Designing a minibinder for a MarR family regulator

The binder covers a mostly helical surface, rich in nonpolar side chains, on a MarR family transcriptional regulator from Actinomycetes.

Target sequence: MAESAQPGDSPGFLPNQAVLALNGAQDRALAPLGVTGAQWTVIYLLHEERARTVNDLARALGTDSGATSRLVGRLVDKGLVVRDGEPGATRRTPLALSAEARQRYPRMRATVAATLAGLTEGIPARSLVQLGDTLKTIIDNAGRPSTAAGEQETRP

Starting binder, 65 residues: MSEEERKKMILLKLEIMEAAVQDAIEMLKEQAKNTNDPKEKKALEKKIKHLKPLLKAIQKMKASL

The binder's first helix runs past the target's W40, Y44, L45 and R50 and on to its R109 and A113. The second helix lies along the target from L116 to K136. All structures and binding effects here are computed, and only experiments could confirm them. Mutations always refer to the binder, and each step is compared with the working design, the best so far.

Step 1. L12T/I16L/S64L is a poorer predicted binder. Originally, binder L12 rests against the target's L45 and A60, and I16 against its W40 and Y44, while S64 is marginal. The variant has no reliable modelled placement. Reshaping both nonpolar contacts may be costly, but the effects cannot be separated.

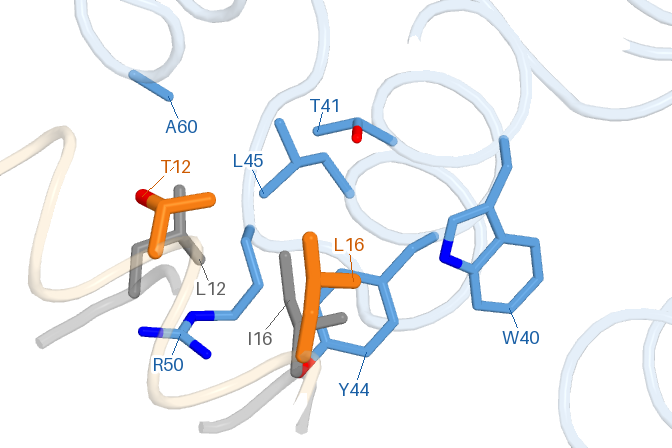
I16L and L12T near target W40, Y44, L45 and A60, with old side chains gray, new ones orange and target residues blue. Here and below, any dashes link polar atoms that lie close in one sampled model; the text goes by what most predictions agree on, which may be fewer bonds.

Step 2. M17K/D23A/M61A gives a predicted loss. Binder M17 had contacted the target's L116, D23 its R109 through a salt bridge, and M61 its V129. No dependable complex emerges, though a charge beside leucine and an unpaired arginine are both plausible costs.

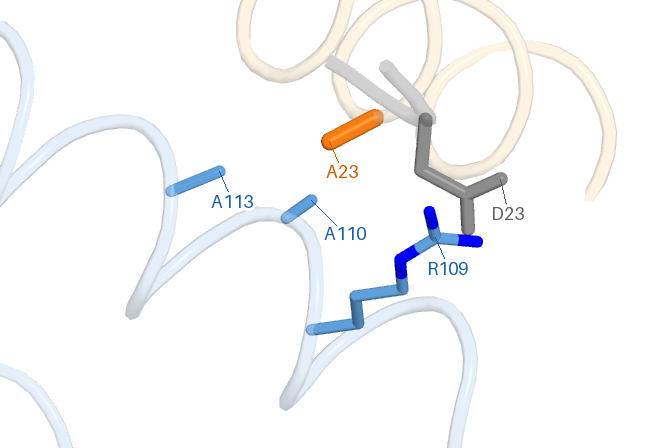
D23A beside target R109, A110 and A113.

Step 3. L12M/A19E/A57L is expected to be a weaker binder. Besides replacing the binder's L12, it alters A19, whose backbone hydrogen-bonds to target R109, and A57, which sits against target A125 and L128. Longer side chains might crowd these sites, but the modelled arrangement is too uncertain to tell.

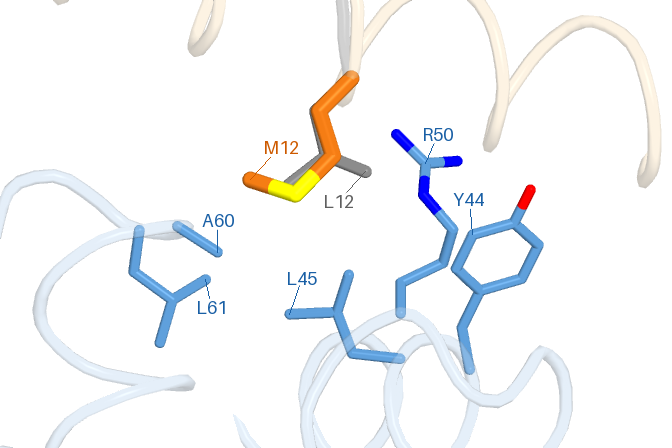
L12M, laid onto the earlier design's pose, near target Y44, L45 and A60.

Step 4. L12Y/D23Y/A57M is also a predicted loss. Bulkier residues take over the binder's contacts with target L45, R109 and A125, and tyrosine cannot form aspartate's salt bridge. Their new contacts are unresolved.

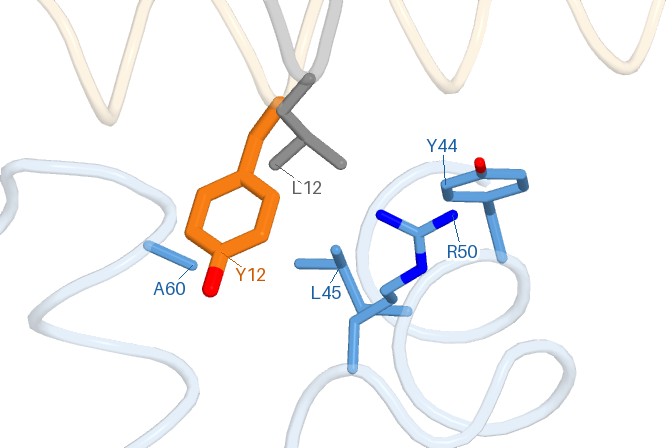
L12Y among target Y44, L45, R50 and A60.

Step 5. With I16S/V21N/S64E, the design is a poorer predicted binder and cannot be placed reliably. Binder V21 and S64 only graze the target, so a small polar serine replacing I16 against the target's aromatic rings is a reasonable, unproven suspect.

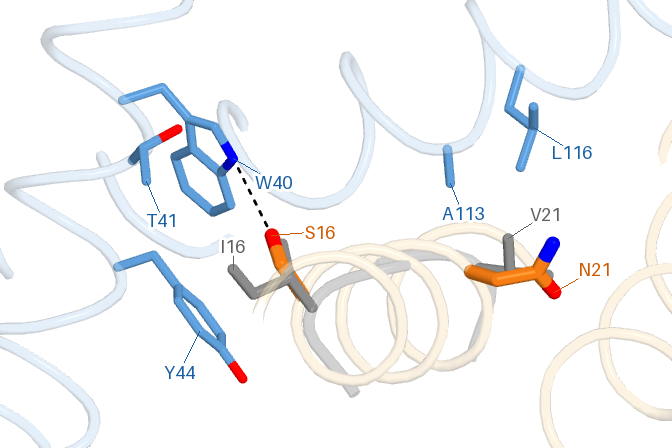
I16S and V21N with target W40, Y44, A113 and L116.

Step 6. M61G alone brings a predicted loss, with no settled binding position. The side chain that met target V129 disappears. Glycine also favors a flexible backbone, so the cause may be a loosened end to the binder's second helix.

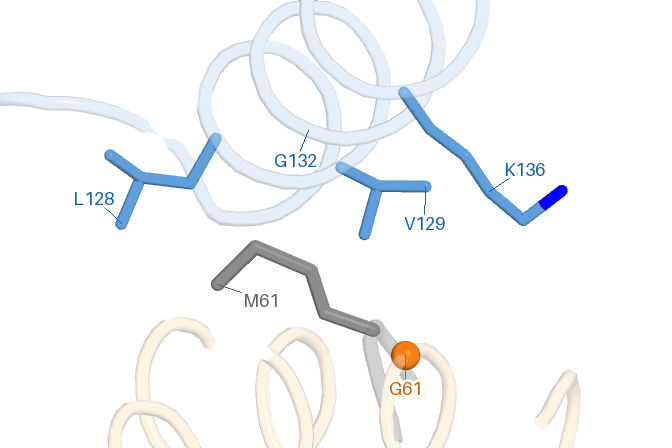
M61G near target L128, V129, G132 and K136.

Step 7. L12Q is expected to be a weaker binder. The modelled complex becomes uncertain, but this single mutation is informative: a polar amide probably suits the target's nonpolar L45 and A60 less well than leucine does.

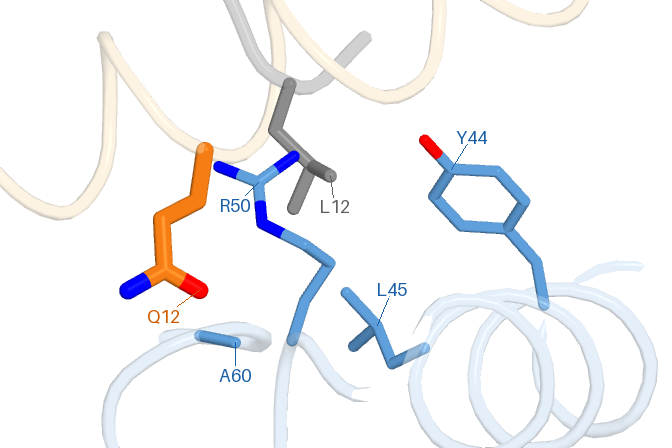
L12Q beside target Y44, L45, R50 and A60.

Step 8. K7R/D23N/L54N yields a poorer predicted binder, again without a trustworthy placement. Binder K7 has no steady target contact. D23N removes the charge paired with target R109, and L54N puts a polar group where leucine met target L116, A117 and T120. Either could matter.

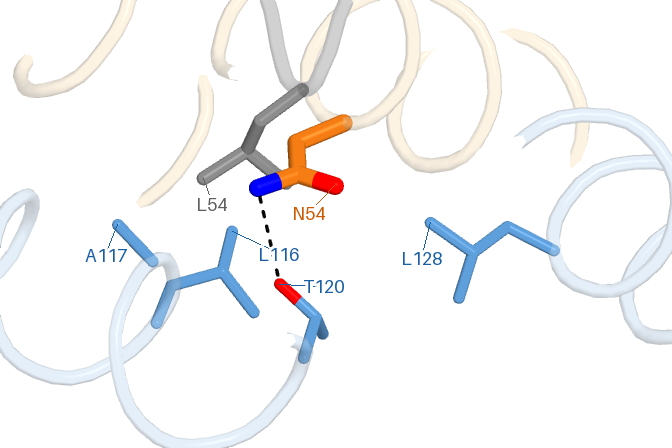
L54N facing target L116, A117, T120 and L128.

Step 9. M17V/A19V/A20M is a predicted loss. Binder A20 fits against target R109, V112 and A113, perhaps leaving little room for methionine, and valine is a poorer helix former than either residue it replaces. With no clear complex, these remain guesses.

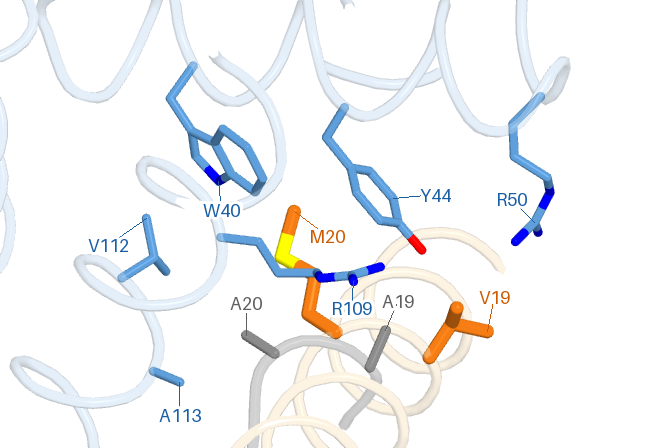
A20M and A19V near target Y44, R109, V112 and A113.

Step 10. L12V leaves predicted binding about the same. The shorter valine only brushes target L45, R50 and A60. Binder I16 also loses contact with target W40, and A20 with target V112 and A113. Compared with glutamine, this suggests that nonpolar character matters more here than a snug fit. The starting sequence remains the working design.

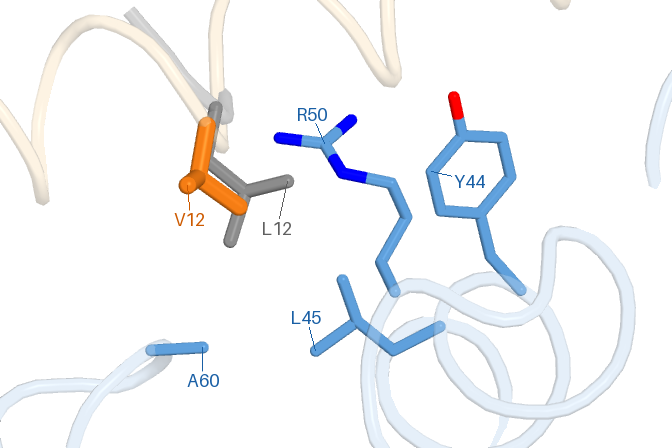
L12V with target Y44, L45, R50 and A60.

Step 11. I16M is expected to be a much stronger binder. Methionine keeps isoleucine's contacts with target W40 and Y44 and also reaches T41, probably because its flexible, unbranched chain fits the aromatic patch better. Elsewhere, binder L12 now meets target Y44, K13 hydrogen-bonds to target T41, and H50 meets target A117. The binder's M27, L51 and A57 give up packing on target A110, A117 and L128, respectively. I16M enters the working design.

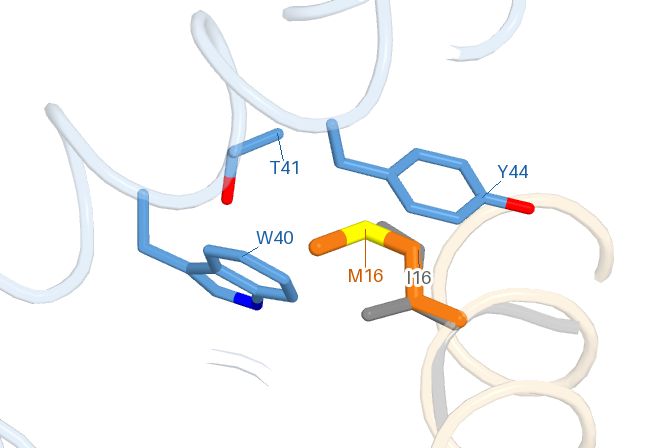
I16M against target W40, T41 and Y44.

Step 12. A19V/L51V/L54I produces a large predicted loss. In the working design, binder A19 and L51 make only glancing contacts, while L54 leans on target L116. All the replacements branch near the backbone, which may strain the helices, but no reliable complex is available to show it.

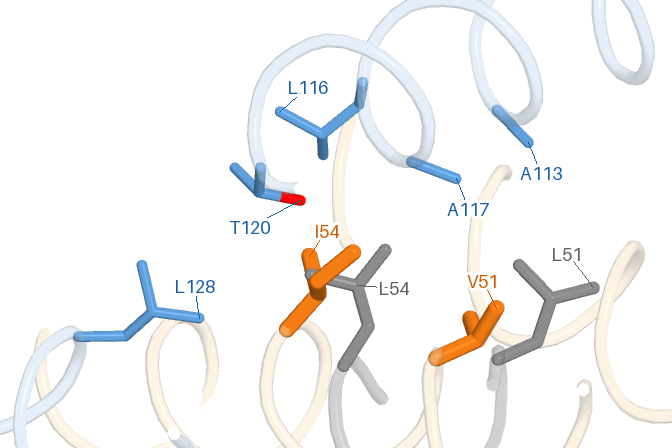
L54I and L51V near target A113, L116, A117 and T120.

Step 13. M17Y makes little difference to predicted binding and is not kept. Tyrosine retains the contact with target L116 and adds V112, while binder A20 settles against target R109. The site seems to accept a ring without rewarding it.

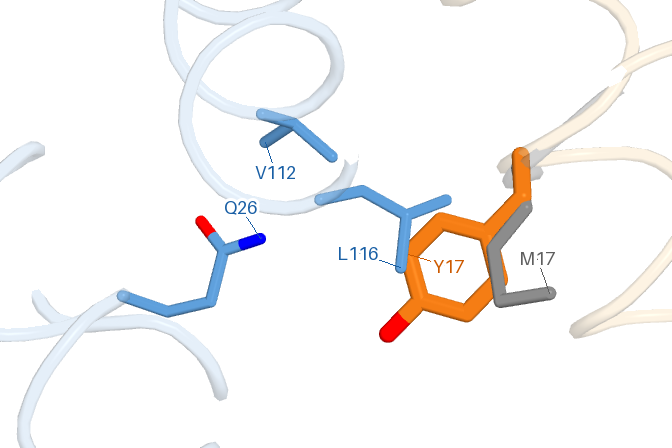
M17Y beside target Q26, V112 and L116.

Step 14. E15D is a poorer predicted binder. Both acids form a salt bridge with target R50, so the contacts do not explain the result. Aspartate's shorter reach or lower helix propensity may contribute.

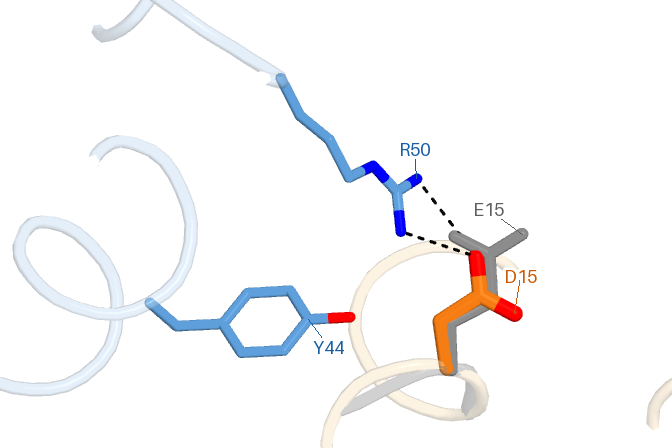
E15D near target Y44 and R50.

Step 15. A19D/D23A/A24M gives a large predicted gain. Binder D19 forms a salt bridge with target R109, which alanine only grazed, and lies against target Y44. A23 gives up its predecessor's salt bridge but still contacts that arginine, so the acid has effectively moved one helical turn. M24 spreads over target A110, A113 and A114, where alanine scarcely reached. Binder A57 regains target L128, while H50 loses target A117. The relocated charge and added nonpolar cover may both help, but neither is tested alone. All three mutations join the working design.

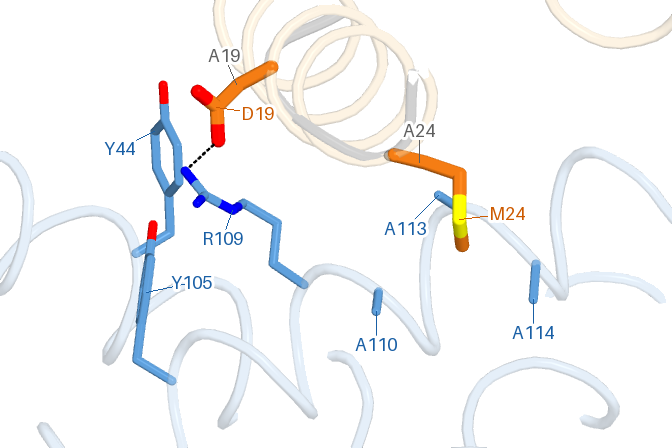
A19D and A24M with target Y44, R109, A110, A113 and A114.

Step 16. D19W is expected to be a much weaker binder, and its placement is uncertain. With position 23 now alanine, this removes the binder's salt-bridge partner for target R109. Tryptophan may also be too bulky beside target Y44.

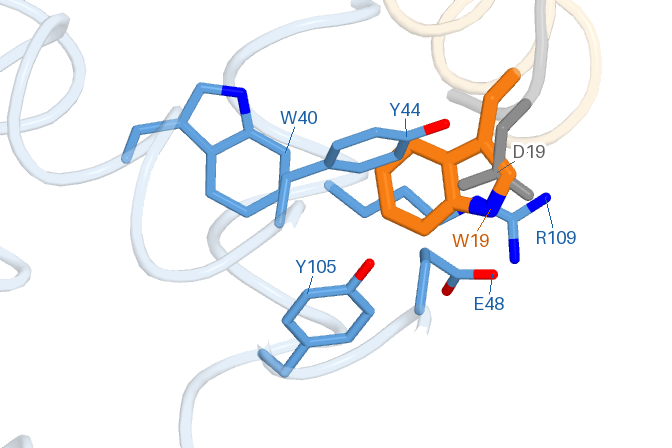
D19W among target W40, Y44, Y105 and R109.

Step 17. M9L/M16F/M61Q is a far poorer predicted binder. Binder L9 still meets target L61, and F16 still meets target W40, T41 and Y44. Q61 trades a backbone hydrogen bond to target K136 for contact with its G132 and a hydrogen bond to its D133. Binder H50 gains contacts with target A117 and E121. Nothing here accounts for the loss, although a rigid phenyl ring might fit less comfortably than methionine.

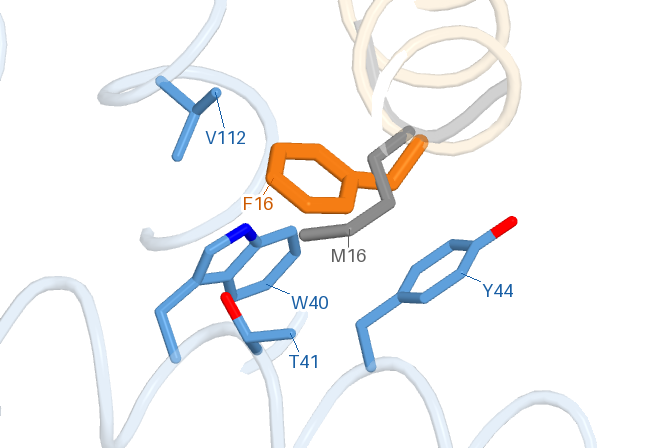
M16F against target W40, T41, Y44 and V112.

Step 18. A57V is neutral for predicted binding and is not kept. Valine holds alanine's contacts with target A125 and L128 and adds V129. As with M17Y, touching more of the target does not ensure a predicted gain.

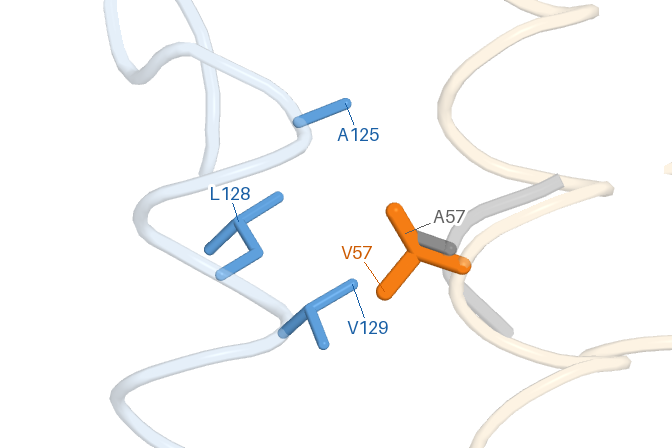
A57V beside target A125, L128 and V129.

Step 19. M9V/A43D/M61A leaves predicted binding essentially unchanged. Binder V9 only skims target L61, position 43 stays out of steady contact, and A61 loses the hydrogen bond to target K136. Binder P53 newly meets target A125. This tolerance suggests that the trouble with M61G lies in glycine itself, although the background sequence differs. The working design stays as it is.

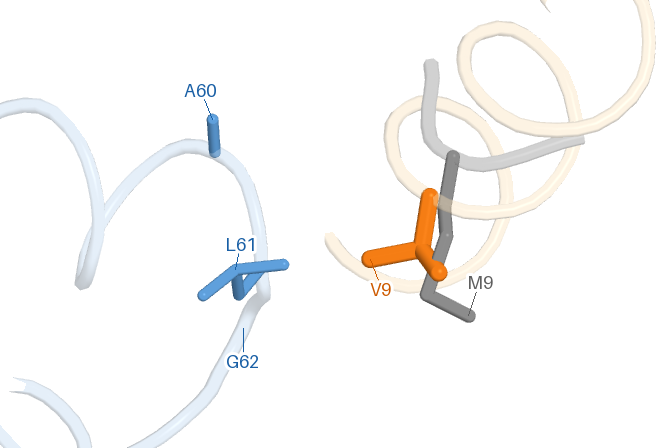
M9V near target A60, L61 and G62.

The best design overall carries I16M/A19D/D23A/A24M and is expected to be a much stronger binder than the starting sequence.

Final binder: MSEEERKKMILLKLEMMEDAVQAMIEMLKEQAKNTNDPKEKKALEKKIKHLKPLLKAIQKMKASL

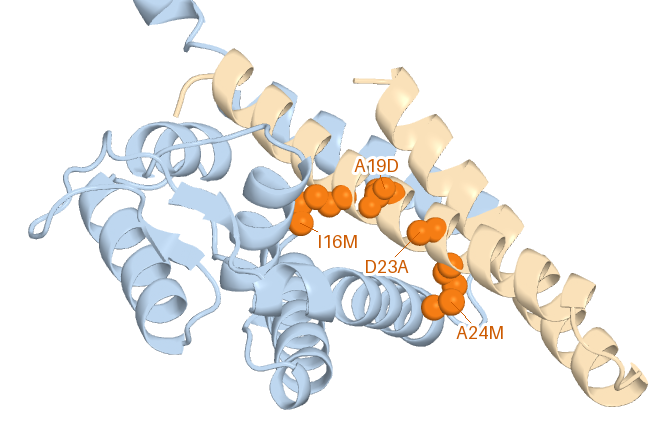
The final complex, with the target pale blue, the binder pale orange and side chains that differ from the start as orange spheres.

The predictions favor a binder whose first helix covers the target's aromatic patch and pairs acids with the nearby arginines. Methionine at binder position 16, against target W40, T41 and Y44, has the clearest individual support. Position 12 prefers a nonpolar side chain near target L45, and glutamate is favored over aspartate at 15, opposite target R50. Aspartate at 19, paired with target R109, is favored together with alanine at 23 and methionine at 24, which covers the target's alanine-rich stretch.

The best modelled interface also keeps binder A20 small against target V112 and A113, and places the nonpolar M17 and L54 on target L116, though only 17 is varied alone. Binder positions 9, 57 and 61 appear more forgiving. The predictions argue against glutamine at 12, tryptophan at 19 and glycine at 61 and, less directly, against polar residues at 16 or 54.